# Nanobody design review: a HIT domain interface

A phenylalanine on one strand of the target, a HIT domain-containing protein from Nymphalinae, marked this binding site. Around it lay methionine, leucine and valine side chains, bordered by acidic and basic residues. The binder was a 113-residue nanobody (VHH). All structures here were modeled, and every binding effect is a prediction rather than a measurement.

Target sequence: MSEGRLGKKLSNIFVHKPAFIYEDDKCMVFEEEFNPQAPIHFLVVPKRMKLNLLAASGDDKILLGHLIQVARRIAEDKGLEKDGFHVMVDEDFKTSRLKCLHVFGRALQHMIWPVGPGSRL

Starting nanobody: DVQLVESGGGLVQPGGSLRLSCAASESISSLKYMAWYRQGPGEQRELVAVISKDGSAFYADSVKGRFTISRDNAKNMVYLLMSNLRPEDTAVYYCNRLVRDPWGQGTQVTVSS

A model of the two together, with the target as the first chain:
């Protein structure tokens, strides 16, 4: 389960105080502690800035899917499986390449959402 | 707006060493992360090393054991000590606030026999 191509389980590293809370061969995850924009705010940072979302290849789409899966797993580890979370795409303006995904937890407490099937996040 | 200026690149033989420097225009002492990236010929920019505010560091597998990132918050400097350099380390090296604008111009490192 935690051993797929997302790398190995790093739960002990998640509780230690190093530079990151998660790492695999494609990305790293860092907490945003300088200027957090939500009660839970972390960054999923690809090791290579290769994703151009306007011209994504099949491999690029697989990489993006992987980054979202990592975001979902870390969100679950932070207790957000029932609360939901936002993912914001942060791109380099000059190249349109993905810099990172911002993941925000519990930010929805400050928003009014329509109720019903379309309110899933 | 923090401006970043990289220096210390050059031409070296395989097995050689270089120390890259990154000067920041403003205090970096409050910044949780500083990083070095590199971009080889025809390649995409990739993460090389990250150093946190408290000195903890991460290294890409390709440079682990050969490169050392450090920071001097009092001087607003970040360093990358590169040893046992290989031809595949040839790239323009950039320091950055961990994927945040702006980027500096970078410094060229060329490892050639």
């Amino acid at each position: 389960m935690s051993e797929g191509r997302l790398g190995k389980k790093l739960s002990n590293i998640f509780v230690h105080k190093p530079a990151f809370i998660y790492e695999d061969d494609k990305c790293m995850v860092f907490e945003e502690e300088f200027n957090p924009q939500a009660p839970i705010h972390f960054l999923v940072v690809p090791k290579r800035m290769k994703l151009n979302l306007l011209a994504a290849s099949g491999d690029d789409k697989i990489l993006l899917g992987h980054l979202i899966q990592v975001a979902r797993r870390i969100a679950e580890d932070k207790g957000l499986e029932k609360d939901g979370f936002h993912v914001m795409v942060d791109e380099d303006f000059k190249t349109s390449r993905l810099k990172c995904l911002h993941v925000f937890g519990r930010a929805l407490q400050h928003m009014i959402w329509p109720v019903g099937p379309g309110s899933r996040l | 707006d923090v401006q970043l200026v990289e220096s210390g690149g050059g031409l070296v033989q395989p097995g050689g060493s270089l120390r890259l420097s990154c000067a920041a225009s403003e205090s970096i002492s409050s910044l949780k992360y500083m990083a070095w990236y590199r971009q080889g010929p025809g390649e995409q920019r990739e993460l090389v090393a990250v150093i946190s505010k408290d000195g903890s560091a991460f290294y890409a597998d390709s440079v682990k054991g050969r490169f050392t990132i450090s920071r001097d918050n009092a001087k607003n400097m970040v360093y990358l000590l590169m040893s046992n350099l290989r031809p595949e380390d040839t790239a323009v090296y950039y320091c950055n606030r961990l994927v945040r604008d702006p980027w500096g111009q970078g410094t060229q490192v060329t490892v050639s026999s």

Numbering is sequential along each chain and follows no antibody scheme. In the starting model, binder Y33, V50 and L98 gathered around that phenylalanine, target F30. The nanobody's framework also took part: R45 and L47 made backbone hydrogen bonds with target M49 and K47, respectively, and E46 formed a salt bridge with target R48.

## The CDR2 aromatic and the end of CDR3

Looking at F58->W with D101->I, the predicted binding verdict was favorable. Binder F58 had rested against target F20, E23 and M28. The tryptophan stayed against F20 and M28, reached target K47 and hydrogen-bonded to E23, which a phenylalanine side chain cannot do. Binder D101 had formed a salt bridge with target K99 but sat near the like charge of target D92, whereas isoleucine only grazed K99.

The new hydrogen bond or the relief of repulsion may have outweighed the lost salt bridges, which included one from binder R100 to target E32. Both mutations were carried forward.

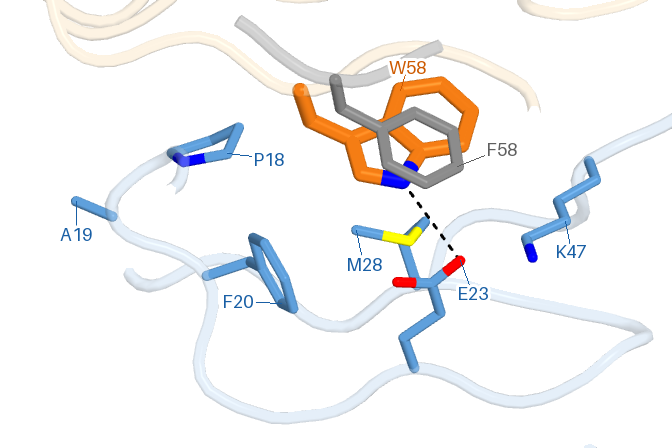
F58->W beside target F20, E23, M28 and K47, with the old side chain in gray, the new one in orange and target residues in blue. The close-ups each come from a single predicted structure, whose polar contacts are dashed; the discussion ignores those that don't recur across predictions.

## Target F30 and the neighboring loop

S30->F, Y33->I and L98->D together were likely a major setback for predicted binding. Binder S30 had touched target F34, Y33 had lain against target F30 while hydrogen-bonding to the backbone of A19 and E31, and L98 had nestled among target F30, L43 and V45. The variant could not be placed reliably, so its contacts are unknown. Burying aspartate among nonpolar side chains is a plausible cause, though the tyrosine's hydrogen-bonding group was also removed.

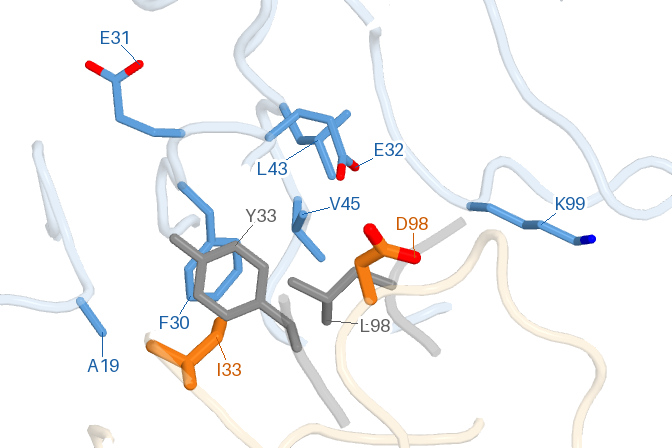
L98->D and Y33->I with target A19, F30, E31, L43 and V45.

In the computational screen, L31->I with L98->W was predicted to weaken binding greatly. Binder L31 had no consistent target contact in the best design so far, so suspicion fell on position 98. No dependable pose emerged, but tryptophan may have been too bulky for the space leucine filled beside target F30, L43 and V45.

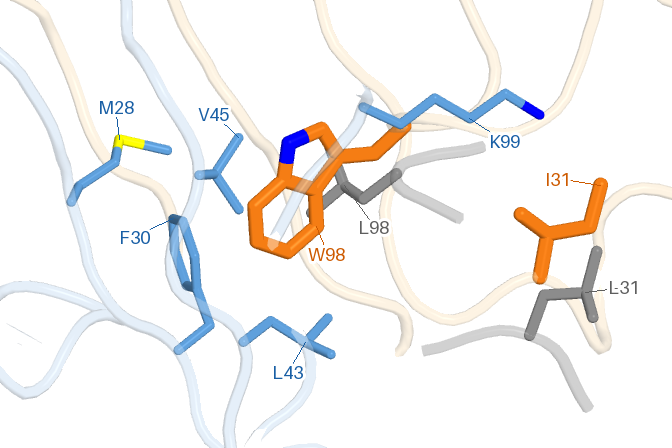
L98->W and L31->I with target M28, F30, L43, V45 and K99.

For the variant with K32->G and V50->I, modeled binding was weaker than that of the best design so far. Binder K32 in CDR1 had formed a salt bridge with target E33, while glycine only brushed E33 and F34. Isoleucine at binder position 50 met target F30 as valine had. Losing the charge pair seems the simpler explanation, despite new contacts from binder Y33 and K53 to target E33, but neither mutation was tested alone.

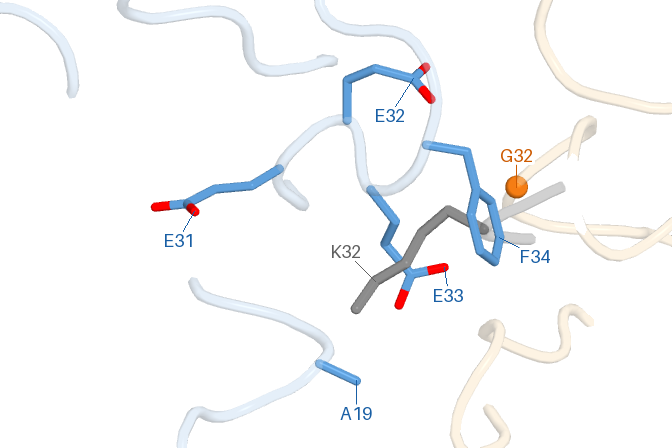
K32->G beside target E31, E32, E33 and F34.

The variant carrying Y33->F and L98->Y was expected to bind far less strongly than the best design so far. Its position on the target was unresolved. Phenylalanine lacks the hydroxyl with which binder Y33 could bond to the backbone of target A19 and E31, and tyrosine at binder position 98 brought a large, polar-tipped ring to a nonpolar patch. Either could have been responsible.

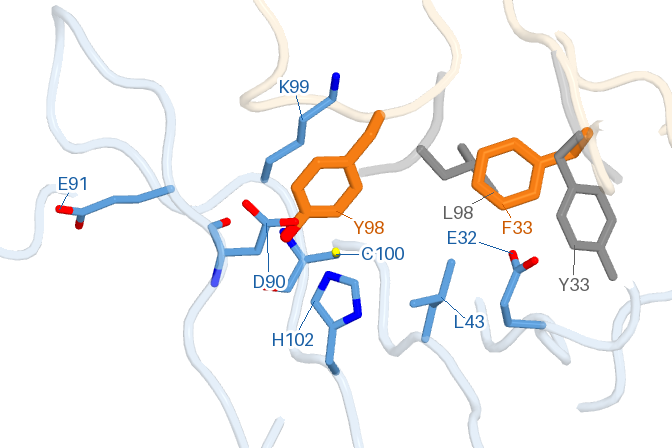
L98->Y and Y33->F laid onto the earlier design's pose, with target E32, L43, D90, K99 and H102.

For S30->I, K53->L and N96->Q, the computed verdict was strongly unfavorable. Binder I30 kept the contact with target F34, while L53 lost the lysine's faint touch on that ring. In CDR3, N96 had hydrogen-bonded to target K99, which the longer glutamine hardly met. Binder Y37 and R97 also lost contacts with K99, and L98 left target L43, although binder R100 and I101 gained contacts. One extra methylene may have unsettled the seating of CDR3.

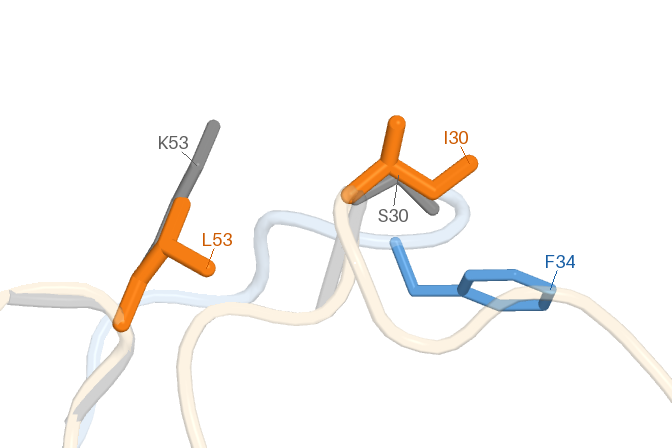
S30->I and K53->L near target F34, with the old binder laid onto the new pose.

L31->R with L98->K was likely a severe setback, according to the prediction. No credible complex was obtained. Binder L31 had held no steady contact, whereas lysine at position 98 would have put a charge against target F30, L43 and V45, which cannot compensate for the water it must shed.

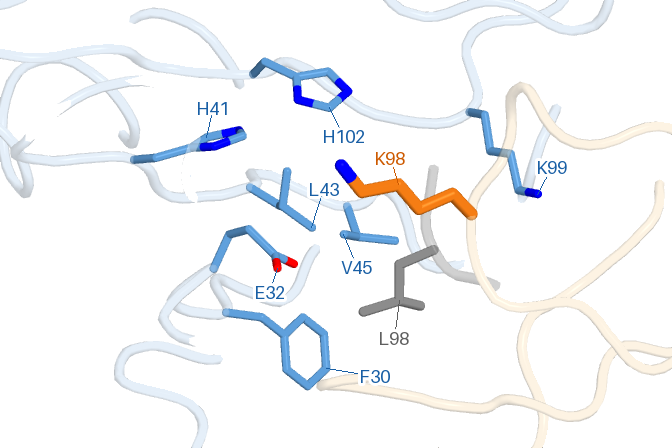
L98->K laid onto the earlier design's pose, among target F30, E32, L43, V45 and K99.

The predicted outcome for K32->D with L98->E, against the best design so far, was a large loss. Binder K32 had paired with target E33, so aspartate would have turned attraction into repulsion, while glutamate placed a charge on the leucine's hydrophobic patch. Both readings are inferences, since the variant found no reliable pose.

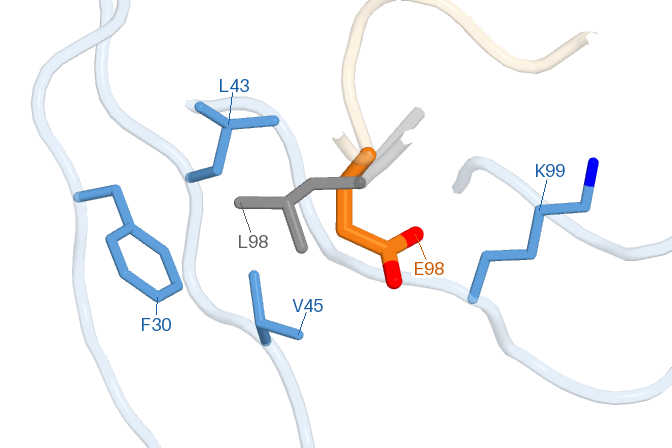
L98->E with target F30, L43, V45 and K99.

L98->I with V99->L was predicted to weaken binding sharply. Next to L98, binder V99 had touched target L43 and H102 and made a backbone hydrogen bond to target K99. Both replacements were aliphatic, yet the model could not settle on a bound arrangement. Branching and length therefore seemed to matter in this part of CDR3, beyond hydrophobicity alone.

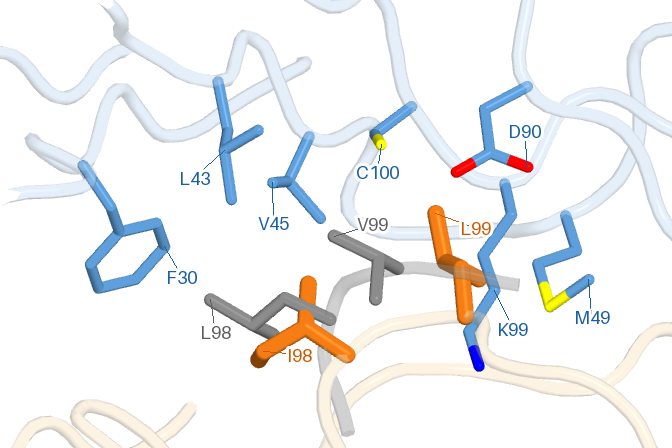
V99->L and L98->I laid onto the earlier design's pose, with target F30, L43, V45, K99 and C100.

## The outer edges of CDR1 and CDR2

For the variant with L31->S and D54->E, computed binding was stronger than that of the best design so far. Neither binder position touched the target consistently before or after, and the only contact change was that binder Y33 stopped packing against target E31. The contacts do not explain this gain. Both mutations were kept, joining W58 and I101.

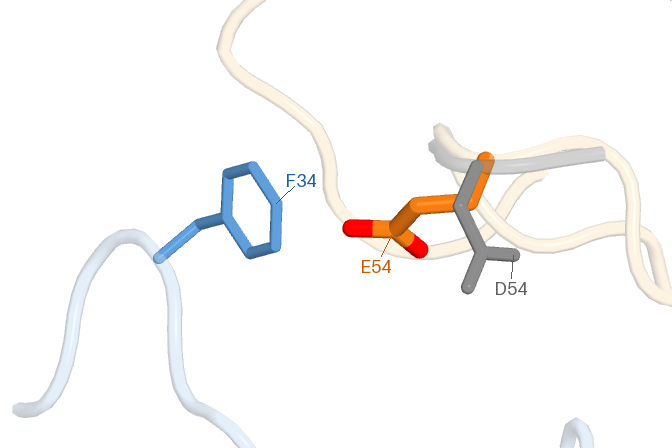
D54->E shown with target F34.

## CDR1 and CDR3 along the acidic border

The variant with Y33->F and R100->I was expected to bind much less strongly than the best design so far. Binder R100 had formed a salt bridge with target D90, hydrogen-bonded to D90 and E91, and lain against E91 and F93. Isoleucine offers neither arginine's charge nor its reach, and binder position 33 again lost its hydroxyl. With no trustworthy pose, the two effects could not be told apart.

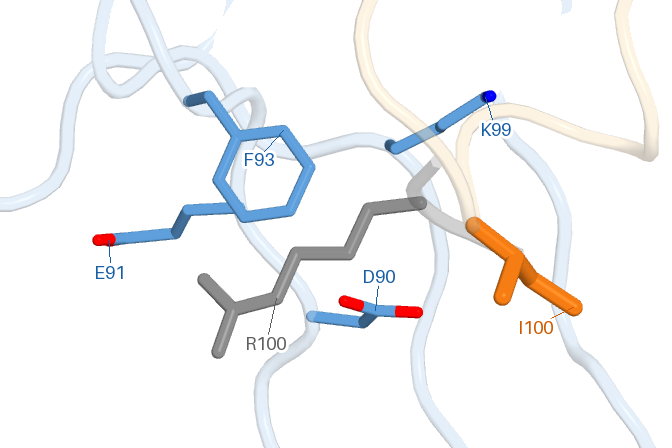
R100->I laid onto the earlier design's pose, beside target D90, E91, F93 and K99.

Looking at Y33->Q, A57->T and R97->V, the modeled verdict was favorable. Binder Q33 gave up the tyrosine's contacts with target F30 and A19, but retained a hydrogen bond to the backbone of target E31 and leaned on E33. Binder V97 traded a backbone hydrogen bond with target K99 for nonpolar contact with target F34, while T57, like alanine, only skimmed target A19.

Elsewhere, binder K53 met target E33 as K32 lost its salt bridge there, binder V99 settled against target K99 and C100, and binder Y37 left target M49 and K99. Hydrogen bonding may matter more than a ring at position 33, though no single mutation can take the credit. All three were carried forward.

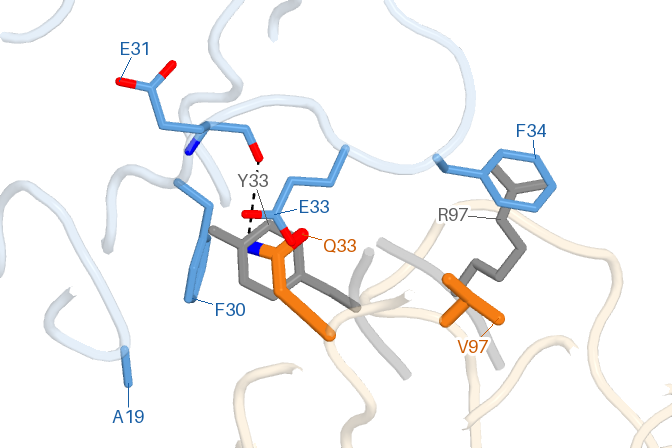
Y33->Q and R97->V with target A19, F30, E31, E33 and F34.

## The strand face beneath CDR2 and CDR3

K53->L, W58->L and L98->F were likely a large setback for computed binding. Binder K53 had touched target E33, W58 had spanned target F20, E23, M28 and K47, and L98 had rested on target F30. No convincing pose was found. Leucine at position 58 would cover less surface and could not hydrogen-bond to E23, and phenylalanine at 98 may have crowded F30.

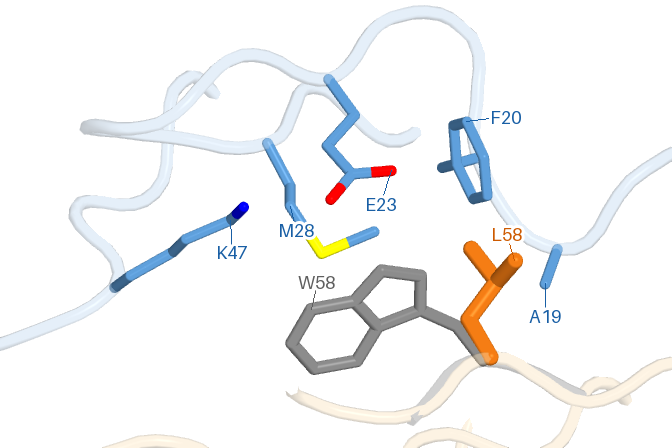
W58->L laid onto the earlier design's pose, with target F20, E23, M28 and K47.

Compared with the best design so far, the predicted outcome for K32->F, Q33->K and L98->Y was a heavy loss. Binder K32 had by then been lying against target F34, and Q33 bonding to the backbone of target E31. The variant's placement was too uncertain to read new contacts. The result fitted the other variants with a ring at position 98, although the CDR1 mutations may have contributed.

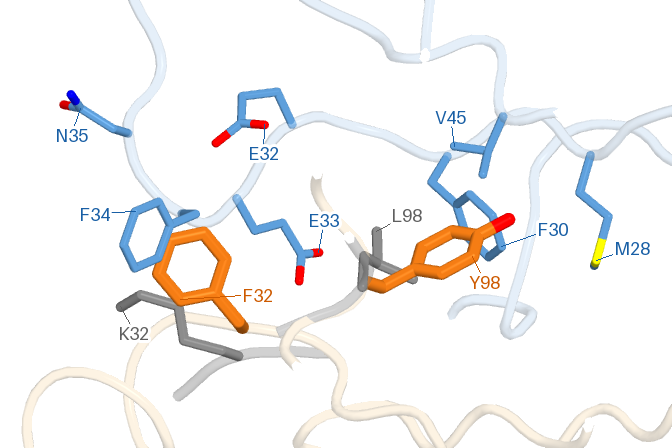
K32->F and L98->Y laid onto the earlier design's pose, with target F30, E33, F34 and V45.

In the screen, L98->F with R100->K was predicted to weaken binding substantially. In the best design so far, binder R100 bridged target E32 and D90 and lay against F34, L43 and H102. Lysine preserves the charge but lacks the broad guanidinium group suited to engaging both acids. That difference or the ring at binder position 98 might explain why no well-defined complex emerged.

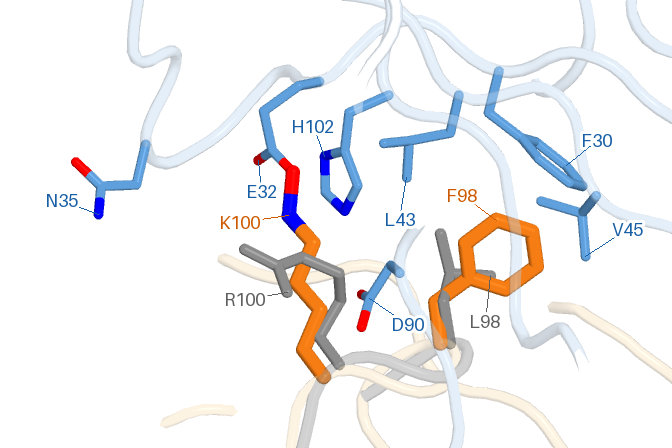
R100->K and L98->F with target F30, E32, L43, D90 and H102.

## The loops bearing target F34 and K17

For the variant with I28->M and V97->M, predicted binding was weaker than that of the best design so far. Binder position 28 made no lasting contact with either side chain, and M97 met target F34 as valine had. However, binder Q33 lost its hydrogen bond to target E31, K53 left target E33, and R100 left target L43. The methionines may have shifted the neighboring loops.

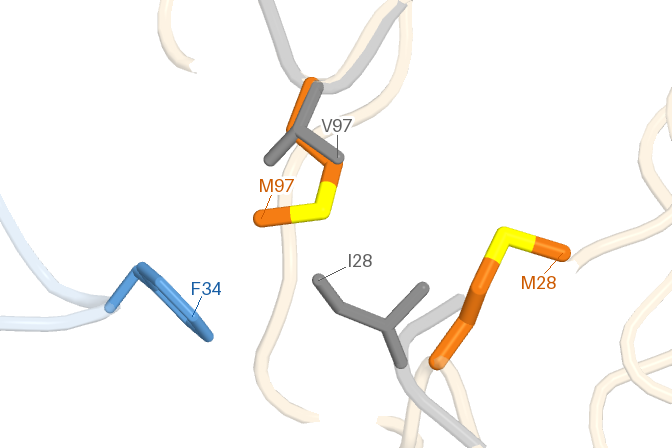
V97->M and I28->M with target F34.

The variant combining S56->T, V99->L and I101->T was modeled to bind far less strongly than the best design so far. Binder T56 kept the serine's hydrogen bond to the backbone of target K17 and its contacts with P18 and A19. Binder L99 gained a backbone hydrogen bond to target K99 but lost target C100, and T101 gave up the isoleucine's contact with target F34. Binder Q33 also switched its hydrogen bond from target E31 to A19. The lost CDR3 packing seems a likelier cause than the threonine in CDR2.

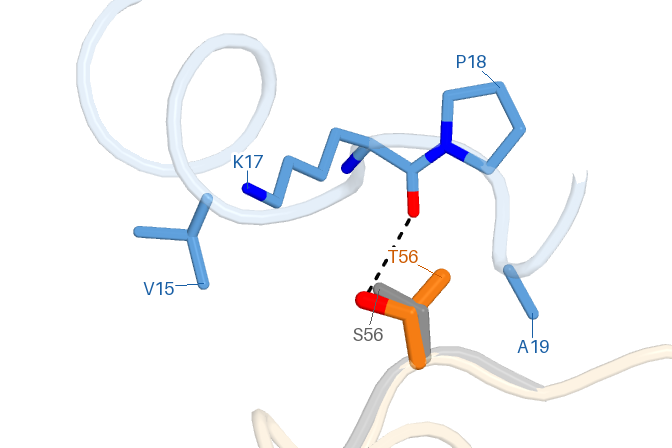
S56->T beside target V15, K17, P18 and A19.

For V50->L with S56->K, the predicted verdict was strongly unfavorable. Binder L50 reached target M28 as well as F30, but K56 retained only target P18, losing A19 and the hydrogen bond to the K17 backbone. Binder Q33 and K53 also lost their contacts with target E31 or E33. Larger side chains in CDR2 may have kept the nanobody from sitting closely on these loops.

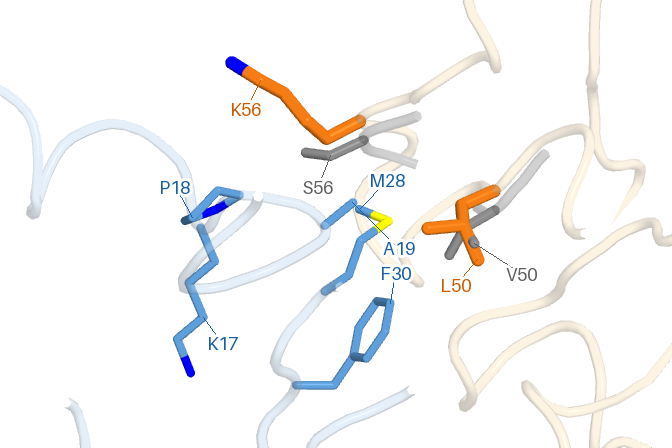
S56->K and V50->L with target K17, P18, A19, M28 and F30.

## The whole interface

The best design overall carried L31->S, Y33->Q, D54->E, A57->T, F58->W, R97->V and D101->I, and was predicted to bind far better than the starting nanobody.

Final nanobody: DVQLVESGGGLVQPGGSLRLSCAASESISSSKQMAWYRQGPGEQRELVAVISKEGSTWYADSVKGRFTISRDNAKNMVYLLMSNLRPEDTAVYYCNVLVRIPWGQGTQVTVSS

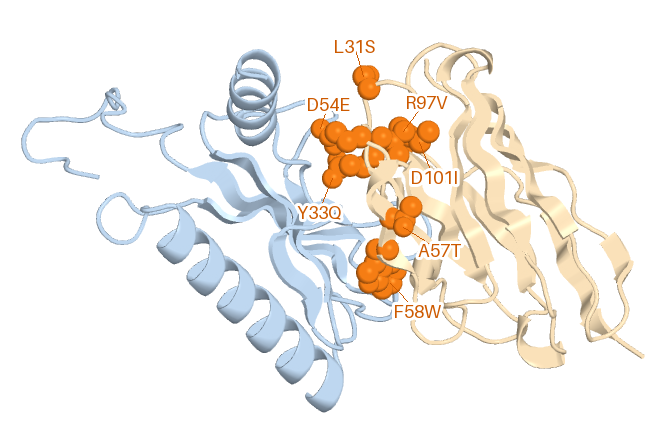
The final complex, with the target in pale blue, the binder in pale orange and side chains that differ from the start as orange spheres.

The predictions favored moderately sized aliphatic side chains against target F30, supplied by binder L98 and V50. Around these they favored tryptophan at binder position 58, covering target F20 and M28 while bonding to E23, along with V97 and I101 against target F34 and V99 against target K99 and C100. The preferred polar contacts were binder R100 between target E32 and D90, Q33 on the backbone of target E31, and a small S56 on the backbone of target K17. Framework residues 44 to 47 and W103 held target K47 to K50 and were never varied.

The predictions argued most consistently against replacing binder L98, whether with a charge, a ring or even isoleucine. They also disfavored variants with phenylalanine at binder position 33, anything tried in place of R100, or larger residues at 50, 56 and 99. Every mutation came with at least one other, so these preferences remain inferences from combinations.